Client: Which surface of the target does the binder cover?

Consultant: The target is a nucleoside deaminase from Gilvimarinus, and the binder lies along its first helix and a nearby strand. Every structure and binding effect discussed here is predicted by computation, not measured.

Client: The target sequence is: MSDALTQTDRQLLQRCIALASDSARTGGGPFSAIVVKGGRVIAEACNSVTRDHDPTAHAEVAAIRKACQVLGDHQLTGCTLYASCEPCPMCLGAIYWARADKVIFAASREQASGAGFDDSLVYREVNIPGPERQIPFYHGALDESEAPFRQWLAYEARHTY

The starting minibinder, of 93 residues, is: SSFSEDYSPELRALAEKTAELLGEEAIQEILEEAIEELGPEEASTVLFNAQLAIDNEEVTEETIEEMVEDLPMSEEFKAMFKKVLKAYIEKNQ

Predicted starting complex, target first:
């Protein structure tokens, strides 16, 4: 895909910037996200981590959740996600699970780092073996581990995702 | 200008831009009712989608219906909003 911005893309990024600026002015985090389908905004959100006491309430995650509720679907097929800032690794994962068609963002992660929002630790830790991380991950190998997957596979009406 | 200073700068700019195209009185009524029912953030989204359709030359009888019918607003509000958008079509083709 070309990474040239359309006029619509520029309008949506400008709105992201405006929403993020307003959030920052009123005590929220300086981040926003917008989900668009069919040329219309179906959901918008700003960072509400401190307001909601939720470390996962980044603008992108909140916008994805709202958009899925609007669509009645666990996927955002046909949607473009616009973000005021480059998504962090958590939001990248959320976007992939949502199966959005594309993501367009305005500010780089380097610009966010200059304002005190630095996600470089997470980038480094993803590639470190689990037990060696600052938050160590241990594999508790149990024979019972596969039981939930067996139950899942036995459920004929399951929704694959 | 004539829009409340209580509006965020973003909302006031949007209202002024849209009012030039759809009429100041119409936009004031739309925003007052939408803010009362939905709050200022959702009201801003409603107005932004209308402006976006105008900017992209996508205001038609069909798109007006799609834009307005699912709004969580009264039937009276929906009828008024559609009337405003239809007047825009007739004025601007």
């Amino acid at each position: 895909m070309s990474d040239a911005l359309t006029q619509t893309d520029r309008q949506l990024l400008q709105r992201c910037i405006a929403l993020a600026s307003d959030s920052a002015r009123t005590g929220g985090g300086p981040f926003s996200a917008i989900v668009v389908k069919g040329g219309r905004v179906i959901a918008e959100a700003c960072n509400s981590v401190t307001r909601d006491h939720d470390p996962t309430a980044h603008a992108e995650v909140a916008a994805i959740r709202k958009a899925c509720q609007v669509l009645g679907d666990h996927q955002l097929t046909g949607c473009t996600l616009y973000a005021s800032c480059e998504p962090c690794p958590m939001c990248l994962g959320a976007i992939y699970w949502a199966r959005a068609d594309k993501v367009i963002f305005a500010a780089s992660r380097e610009q966010a780092s200059g304002a005190g929002f630095d996600d470089s630790l997470v980038y480094r830790e993803v590639n470190i073996p689990g037990p060696e991380r600052q938050i160590p991950f241990y594999h508790g190998a149990l024979d019972e581990s596969e039981a939930p997957f067996r139950q899942w596979l036995a459920y004929e009406a399951r929704h694959t995702y | 200008s004539s829009f409340s200073e209580d509006y965020s700068p973003e909302l006031r700019a949007l209202a002024e831009k849209t009012a030039e195209l759809l009429g100041e009185e119409a936009i004031q009524e739309i925003l007052e009712e939408a803010i009362e029912e939905l709050g200022p953030e959702e009201a801003s989204t409603v107005l932004f989608n209308a402006q976006l359709a105008i900017d992209n030359e996508e205001v038609t009888e069909e798109t007006i219906e799609e834009m307005v019918e699912d709004l969580p607003m009264s039937e009276e509000f929906k009828a008024m909003f559609k009337k405003v958008l239809k007047a825009y079509i007739e004025k601007n083709q």

The first design puts tryptophan in place of Phe48, which rests against target Leu12, Arg15 and Val41, and alanine in place of Glu66, which grazes target Arg40. Should these edits go into affinity maturation?

Consultant: They are optional; predicted binding is about the same, so the start remains the running best. Tryptophan meets target Gln11 and Arg15 but leaves Leu12 and Val41. Ala66 has no lasting contact, while binder Glu57, Leu71 and Pro72 engage the strand. Gains and losses may cancel.

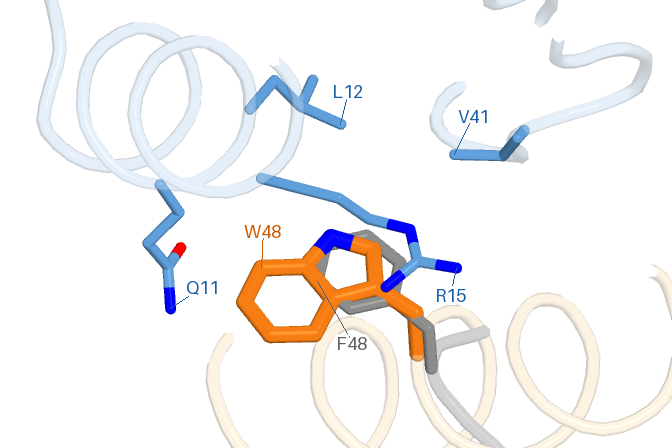
Tryptophan in place of Phe48 near Gln11, Leu12, Arg15 and Val41, with the old side chain gray, the new orange and the target blue. The close-ups each come from a single predicted structure, whose polar contacts are dashed; the text goes by what most predictions agree on, which may be fewer bonds.

Client: Next come valine in place of Thr45, tyrosine in place of Phe48 and valine in place of Asn49. All three originals touch target Val41; Thr45 hydrogen-bonds to Glu44, and Asn49 to Val41's backbone. Is the effect positive, negative or null?

Consultant: Strongly negative, as predicted, and no reliable complex emerges. Valine side chains cannot make those hydrogen bonds, which may explain it, though tyrosine could contribute.

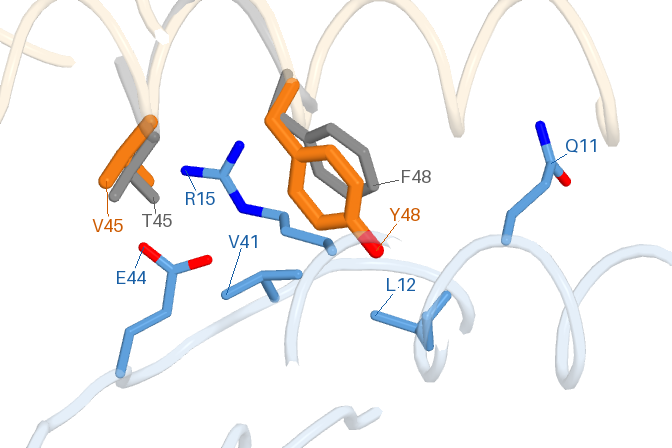
Tyrosine at 48 and valine at 45, overlaid on the earlier pose near target Leu12, Arg15, Val41 and Glu44.

Client: Take isoleucine in place of Pro9, threonine in place of Leu52 and lysine in place of Glu66. Pro9 leans on target Arg25, Leu52 on Gln11 and Leu12, and Glu66 is near Arg40. Stronger binder, weaker binder or no change?

Consultant: A much weaker predicted binder, with uncertain placement. Threonine offers less nonpolar surface, and lysine may repel Arg40, but the causes cannot be separated.

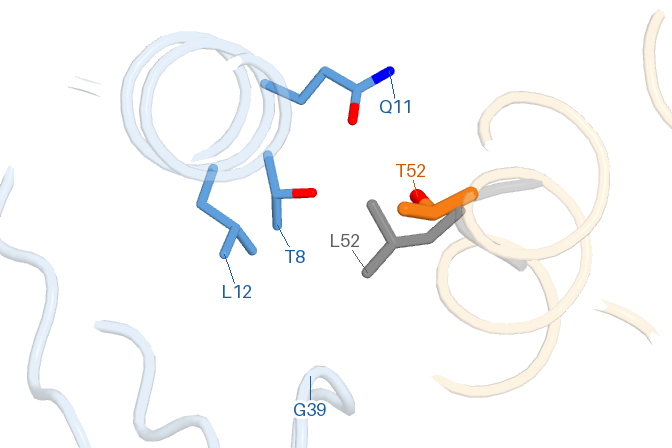
Threonine in place of Leu52, near target Thr8, Gln11, Leu12 and Gly39.

Client: Consider glutamine in place of Leu14, which brushes target Arg15, methionine in place of Thr45 and isoleucine in place of Asn49, those two being hydrogen-bond partners of the strand. A stronger or weaker candidate?

Consultant: Weaker, the prediction suggests. Met45 touches target Glu44 and Ile49 touches Val41, but both hydrogen bonds vanish, and Gln14 makes no steady contact. Binder Asn56 gains bonds, apparently too little compensation.

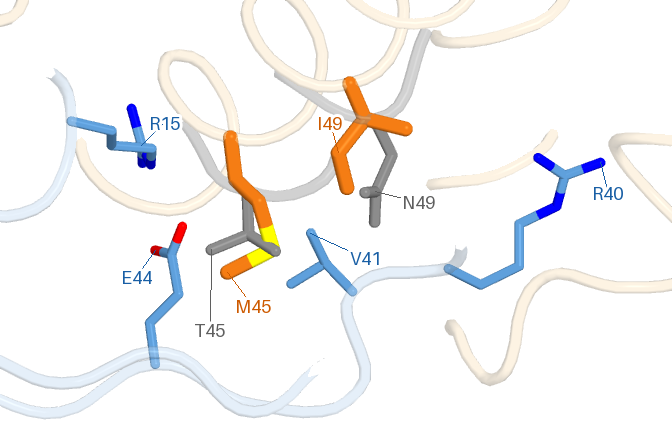
Methionine at 45 and isoleucine at 49, near target Arg40, Val41 and Glu44.

Client: Now tyrosine in place of Glu10, which pairs with target Arg15 and touches Ala18, and phenylalanine in place of Met67, which skims Arg40. Does that sacrifice binding strength?

Consultant: Yes, predicted strength falls, and the pose is unreliable. The rings may be hard to accommodate, but no dependable contacts are available to tell.

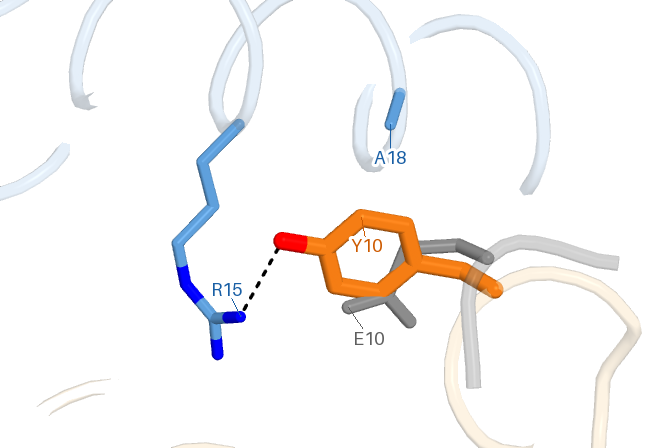
Tyrosine in place of Glu10, near target Arg15 and Ala18.

Client: What about threonine in place of that same Glu10, the partner of target Arg15, with lysine in place of Gln28 and isoleucine in place of Val46, neither in steady contact? Should they go into maturation?

Consultant: Yes; predicted binding improves greatly, and this becomes the running best. Thr10 gives up the salt bridge but nestles against target Ala18, hydrogen-bonds to its backbone, and bonds to Asp22 through both side chain and backbone. A short hydroxyl side chain seems to let the two chains meet closely. Lys28 and Ile46 stay off the interface, though they could help indirectly.

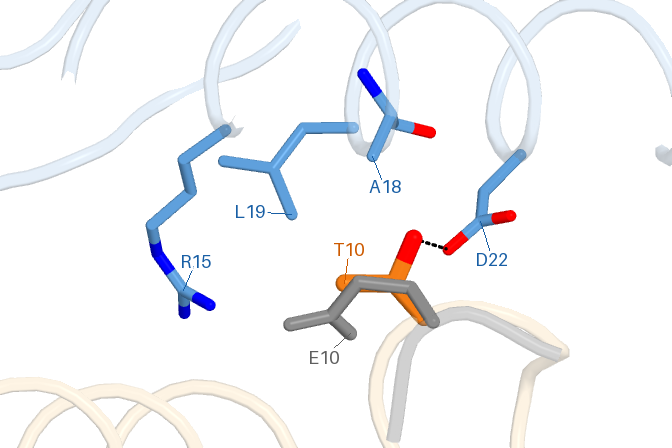
Threonine in place of Glu10, near target Arg15, Ala18, Leu19 and Asp22.

Client: On that background, try alanine in place of Ser44, which hydrogen-bonds to target Arg15, and arginine in place of Asn49, which bonds to Val41's backbone. Which way does affinity move?

Consultant: Sharply down in the prediction, with no trustworthy pose. Alanine lacks the hydroxyl, and arginine would bring positive charge beside target Arg40; either could be responsible.

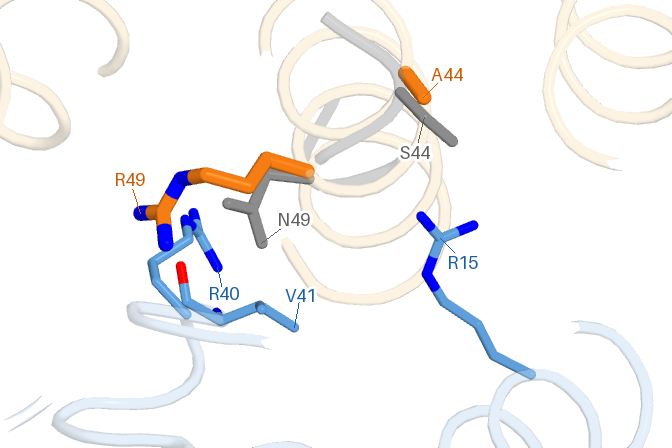
Arginine at 49 and alanine at 44, overlaid on the earlier pose near target Arg15, Arg40 and Val41.

Client: How would you classify arginine in place of Pro9, which lies against target Arg25, plus glutamine in place of Ser44, bonded to Arg15?

Consultant: As a far weaker predicted binder. Arg9 still touches Arg25, placing like charges together, and Gln44 touches Arg15 without the hydrogen bond. Both plausibly hurt.

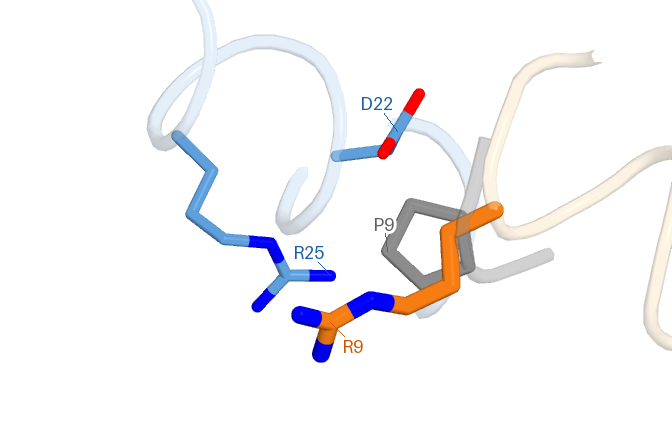
Arginine in place of Pro9, near target Asp22 and Arg25.

Client: Suppose glutamine goes in place of Leu52, which contacts target Gln11, and leucine in place of Glu58, now salt-bridged to Arg40. Is that candidate stronger or weaker?

Consultant: Much weaker, by prediction. Gln52 hydrogen-bonds to Gln11, but binder Asp55 loses its own bond there, and Leu58 lets go of Arg40. One bond seems merely traded for another, while a charge pair disappears.

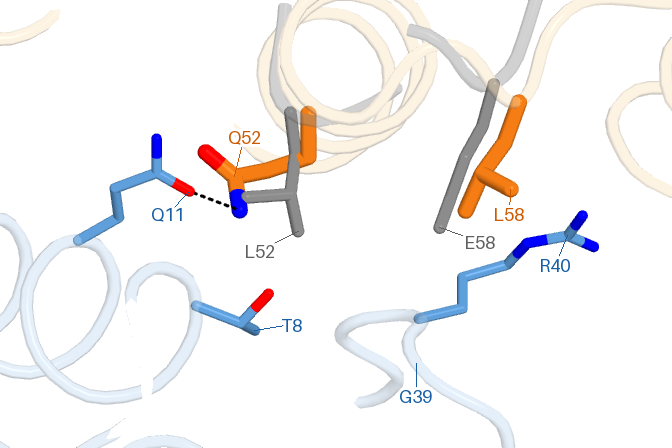
Glutamine at 52 and leucine at 58, near target Thr8, Gln11, Gly39 and Arg40.

Client: Does it cost strength to put tryptophan in place of Asn49 and glutamine in place of Glu58, the partners of target Val41 and Arg40?

Consultant: Yes, the computed loss is large. Trp49 covers Arg40 and Val41 without the backbone bond, and Gln58 loses contact. Binder Glu57 takes over the salt bridge, which makes the missing backbone bond the likelier cause.

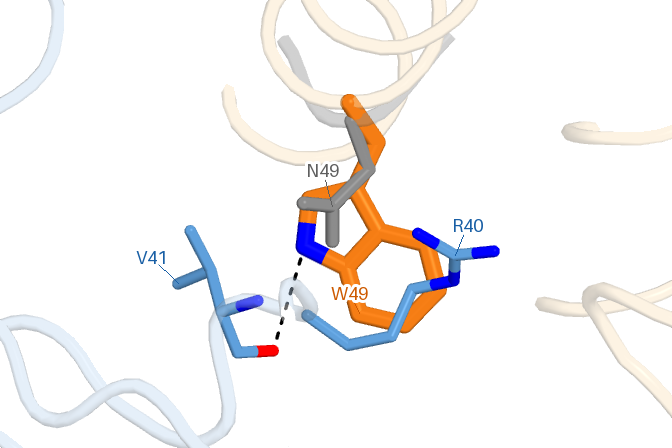
Tryptophan in place of Asn49, near target Arg40 and Val41.

Client: Then valine in place of Ile35, which has no steady target contact, and leucine in place of Ala53, which just reaches target Arg40. Do they belong in maturation?

Consultant: Yes; they are predicted to boost binding, and both join the running best. Leu53 presses against Arg40, probably using the nonpolar stretch of its side chain. Binder Phe48 gains contact with target Gln11, and Asn56 bonds to Gln7 and Gln11. Val35 stays off the interface, and its share is unknown.

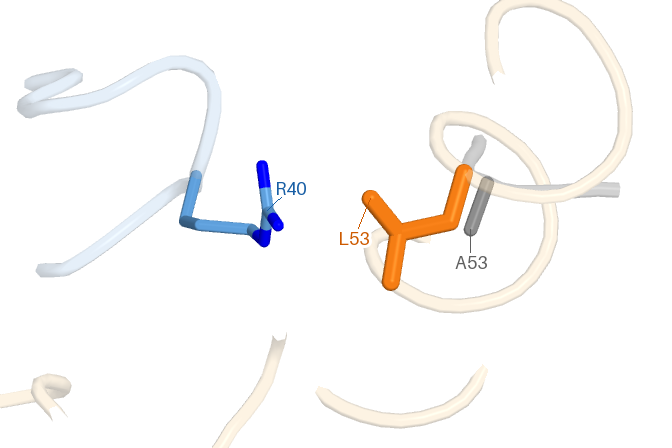
Leucine in place of Ala53, beside target Arg40.

Client: What is the effect of alanine in place of Leu14, at the fringe of target Arg15, and leucine in place of Asp55, hydrogen-bonded to Gln11?

Consultant: Negative for predicted affinity. Ala14 loses contact, Leu55 only grazes target Gln7 and Gln11, and binder Asn56 loses its bonds to both. This polar patch seems to need polar partners.

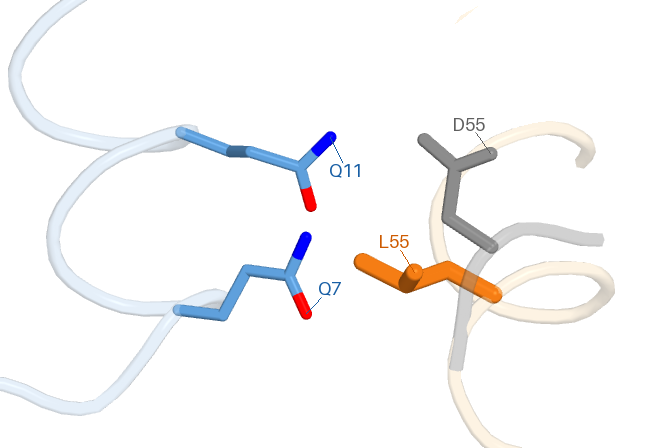
Leucine in place of Asp55, near target Gln7 and Gln11.

Client: Sort this one: glutamate in place of Thr10, bonded to target Ala18 and Asp22, and glutamine in place of Lys28, off the interface. Stronger, weaker or unchanged?

Consultant: Weaker, as modelled. Glu10 regains the salt bridge with target Arg15 and touches Leu19, but threonine's bonds are gone. This reversal suggests those bonds outweigh the salt bridge, although position 28 changes too.

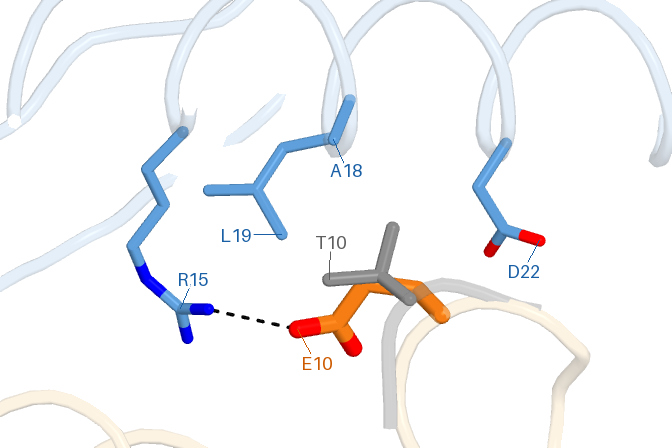
Glutamate in place of Thr10, near target Arg15, Ala18, Leu19 and Asp22.

Client: Would isoleucine in place of Thr10, with its bonds to target Ala18 and Asp22, and glutamate in place of Leu53, resting on Arg40, make a stronger or weaker candidate?

Consultant: A far weaker one, predictions indicate. Ile10 touches target Ala18, Leu19 and Asp22 without hydrogen bonds. Glu53 forms a salt bridge with Arg40, but binder Met67 loses its backbone bond there. The charge pair apparently cannot repay these losses.

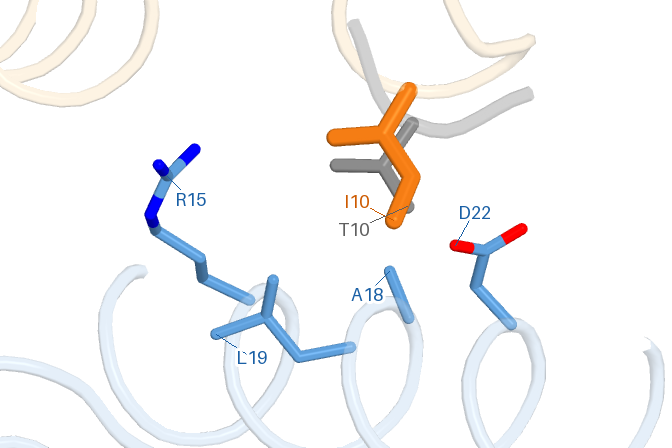
Isoleucine in place of Thr10, near target Ala18, Leu19 and Asp22.

Client: Now glutamate in place of Phe48, glutamine in place of Asn56 and arginine in place of Glu57. Phe48 sits among target Gln11, Leu12, Arg15 and Val41; Asn56 bonds to Gln7, Thr8 and Gln11; Glu57 pairs with Arg40. Is strength sacrificed?

Consultant: Yes, heavily in the prediction, and the binder finds no convincing position. Charge on a largely nonpolar patch and an arginine facing Arg40 are both plausible causes.

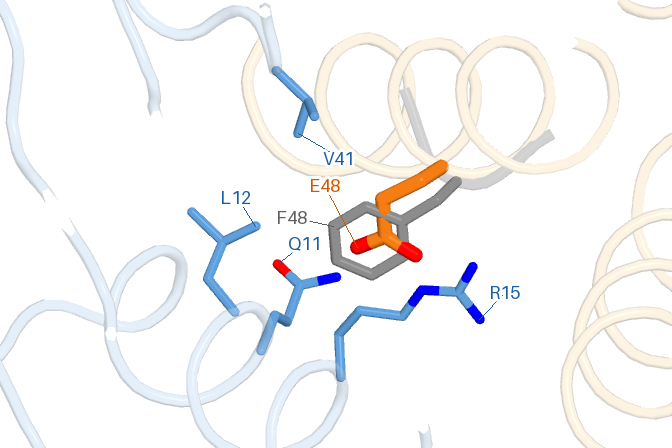
Glutamate in place of Phe48, near target Gln11, Leu12, Arg15 and Val41.

Client: Should phenylalanine in place of Thr10, glutamine in place of Thr45 and valine in place of Pro72 go forward? The threonines bond to target Ala18, Asp22 and Glu44, and Pro72 touches target Ile42, Val70 and Leu71.

Consultant: No; predicted binding suffers badly, and the pose is uncertain. Larger side chains may not fit either threonine site, and the loop may need its proline.

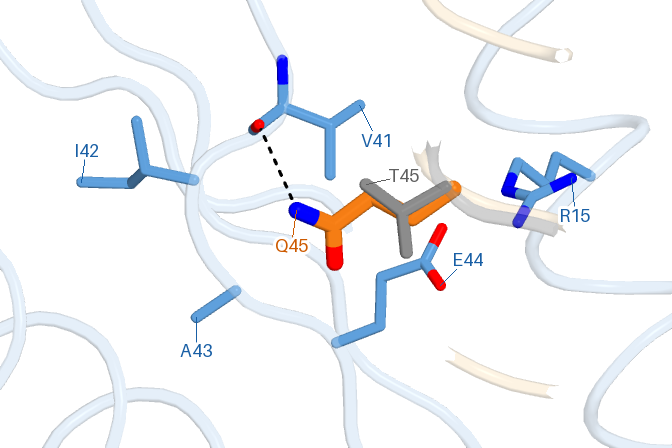
Glutamine in place of Thr45, near target Arg15, Val41, Ile42 and Glu44.

Client: Take glutamate in place of Asp55, glutamine in place of Asn56 and asparagine in place of Met73. The first two bond to target Gln11, Asn56 also to Gln7 and Thr8, and Met73 rests on Ile42. Positive, negative or null?

Consultant: Strongly negative, as computed. Glu55 keeps its bond, but Gln56 retains only Thr8, Asn73 hardly reaches Ile42, and binder Met67 loses its bond to Arg40. Extra length at 56 and lost nonpolar contact at 73 may both matter.

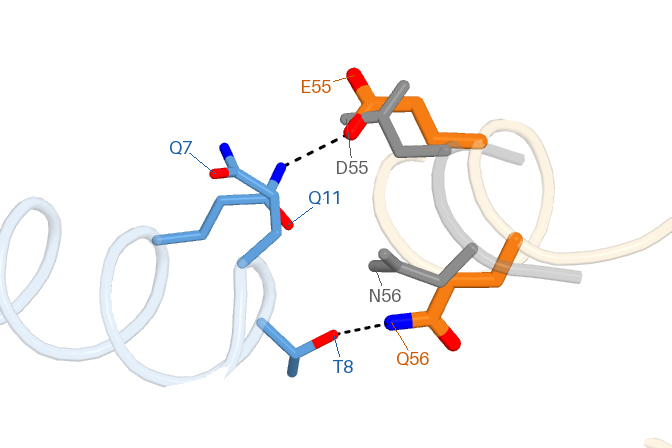
Glutamine at 56 and glutamate at 55, near target Gln7, Thr8 and Gln11.

Client: Which design is best overall?

Consultant: The one carrying Thr10, Lys28, Val35, Ile46 and Leu53. Its interface is confidently modelled, and it is predicted to bind far better than the start.

Its sequence is: SSFSEDYSPTLRALAEKTAELLGEEAIKEILEEAVEELGPEEASTILFNAQLLIDNEEVTEETIEEMVEDLPMSEEFKAMFKKVLKAYIEKNQ

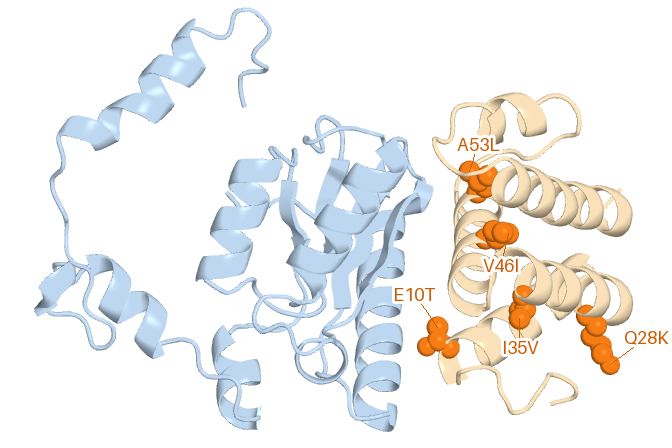
The final complex, with the target pale blue, the binder pale orange and side chains that differ from the start as orange spheres.

Client: What does this target want from a binder?

Consultant: The predictions favor short polar side chains making close hydrogen bonds: binder Thr10 to target Ala18 and Asp22, Ser44 to Arg15, Thr45 to Glu44, Asn49 to Val41's backbone, Asp55 to Gln11, and Asn56 to Gln7, Thr8 and Gln11. Around these they favor nonpolar contact: an aromatic ring at 48, leucines at 52 and 53 against target Gln11 and Arg40, and Pro72 and Met73 over Ile42. An acidic loop residue at 57 or 58 complements Arg40.

They disfavor replacing those hydrogen bonds with bulk, placing positive charge beside the target's arginines, and giving up close fit for a salt bridge. Since every design combines edits, each single-position preference remains an inference.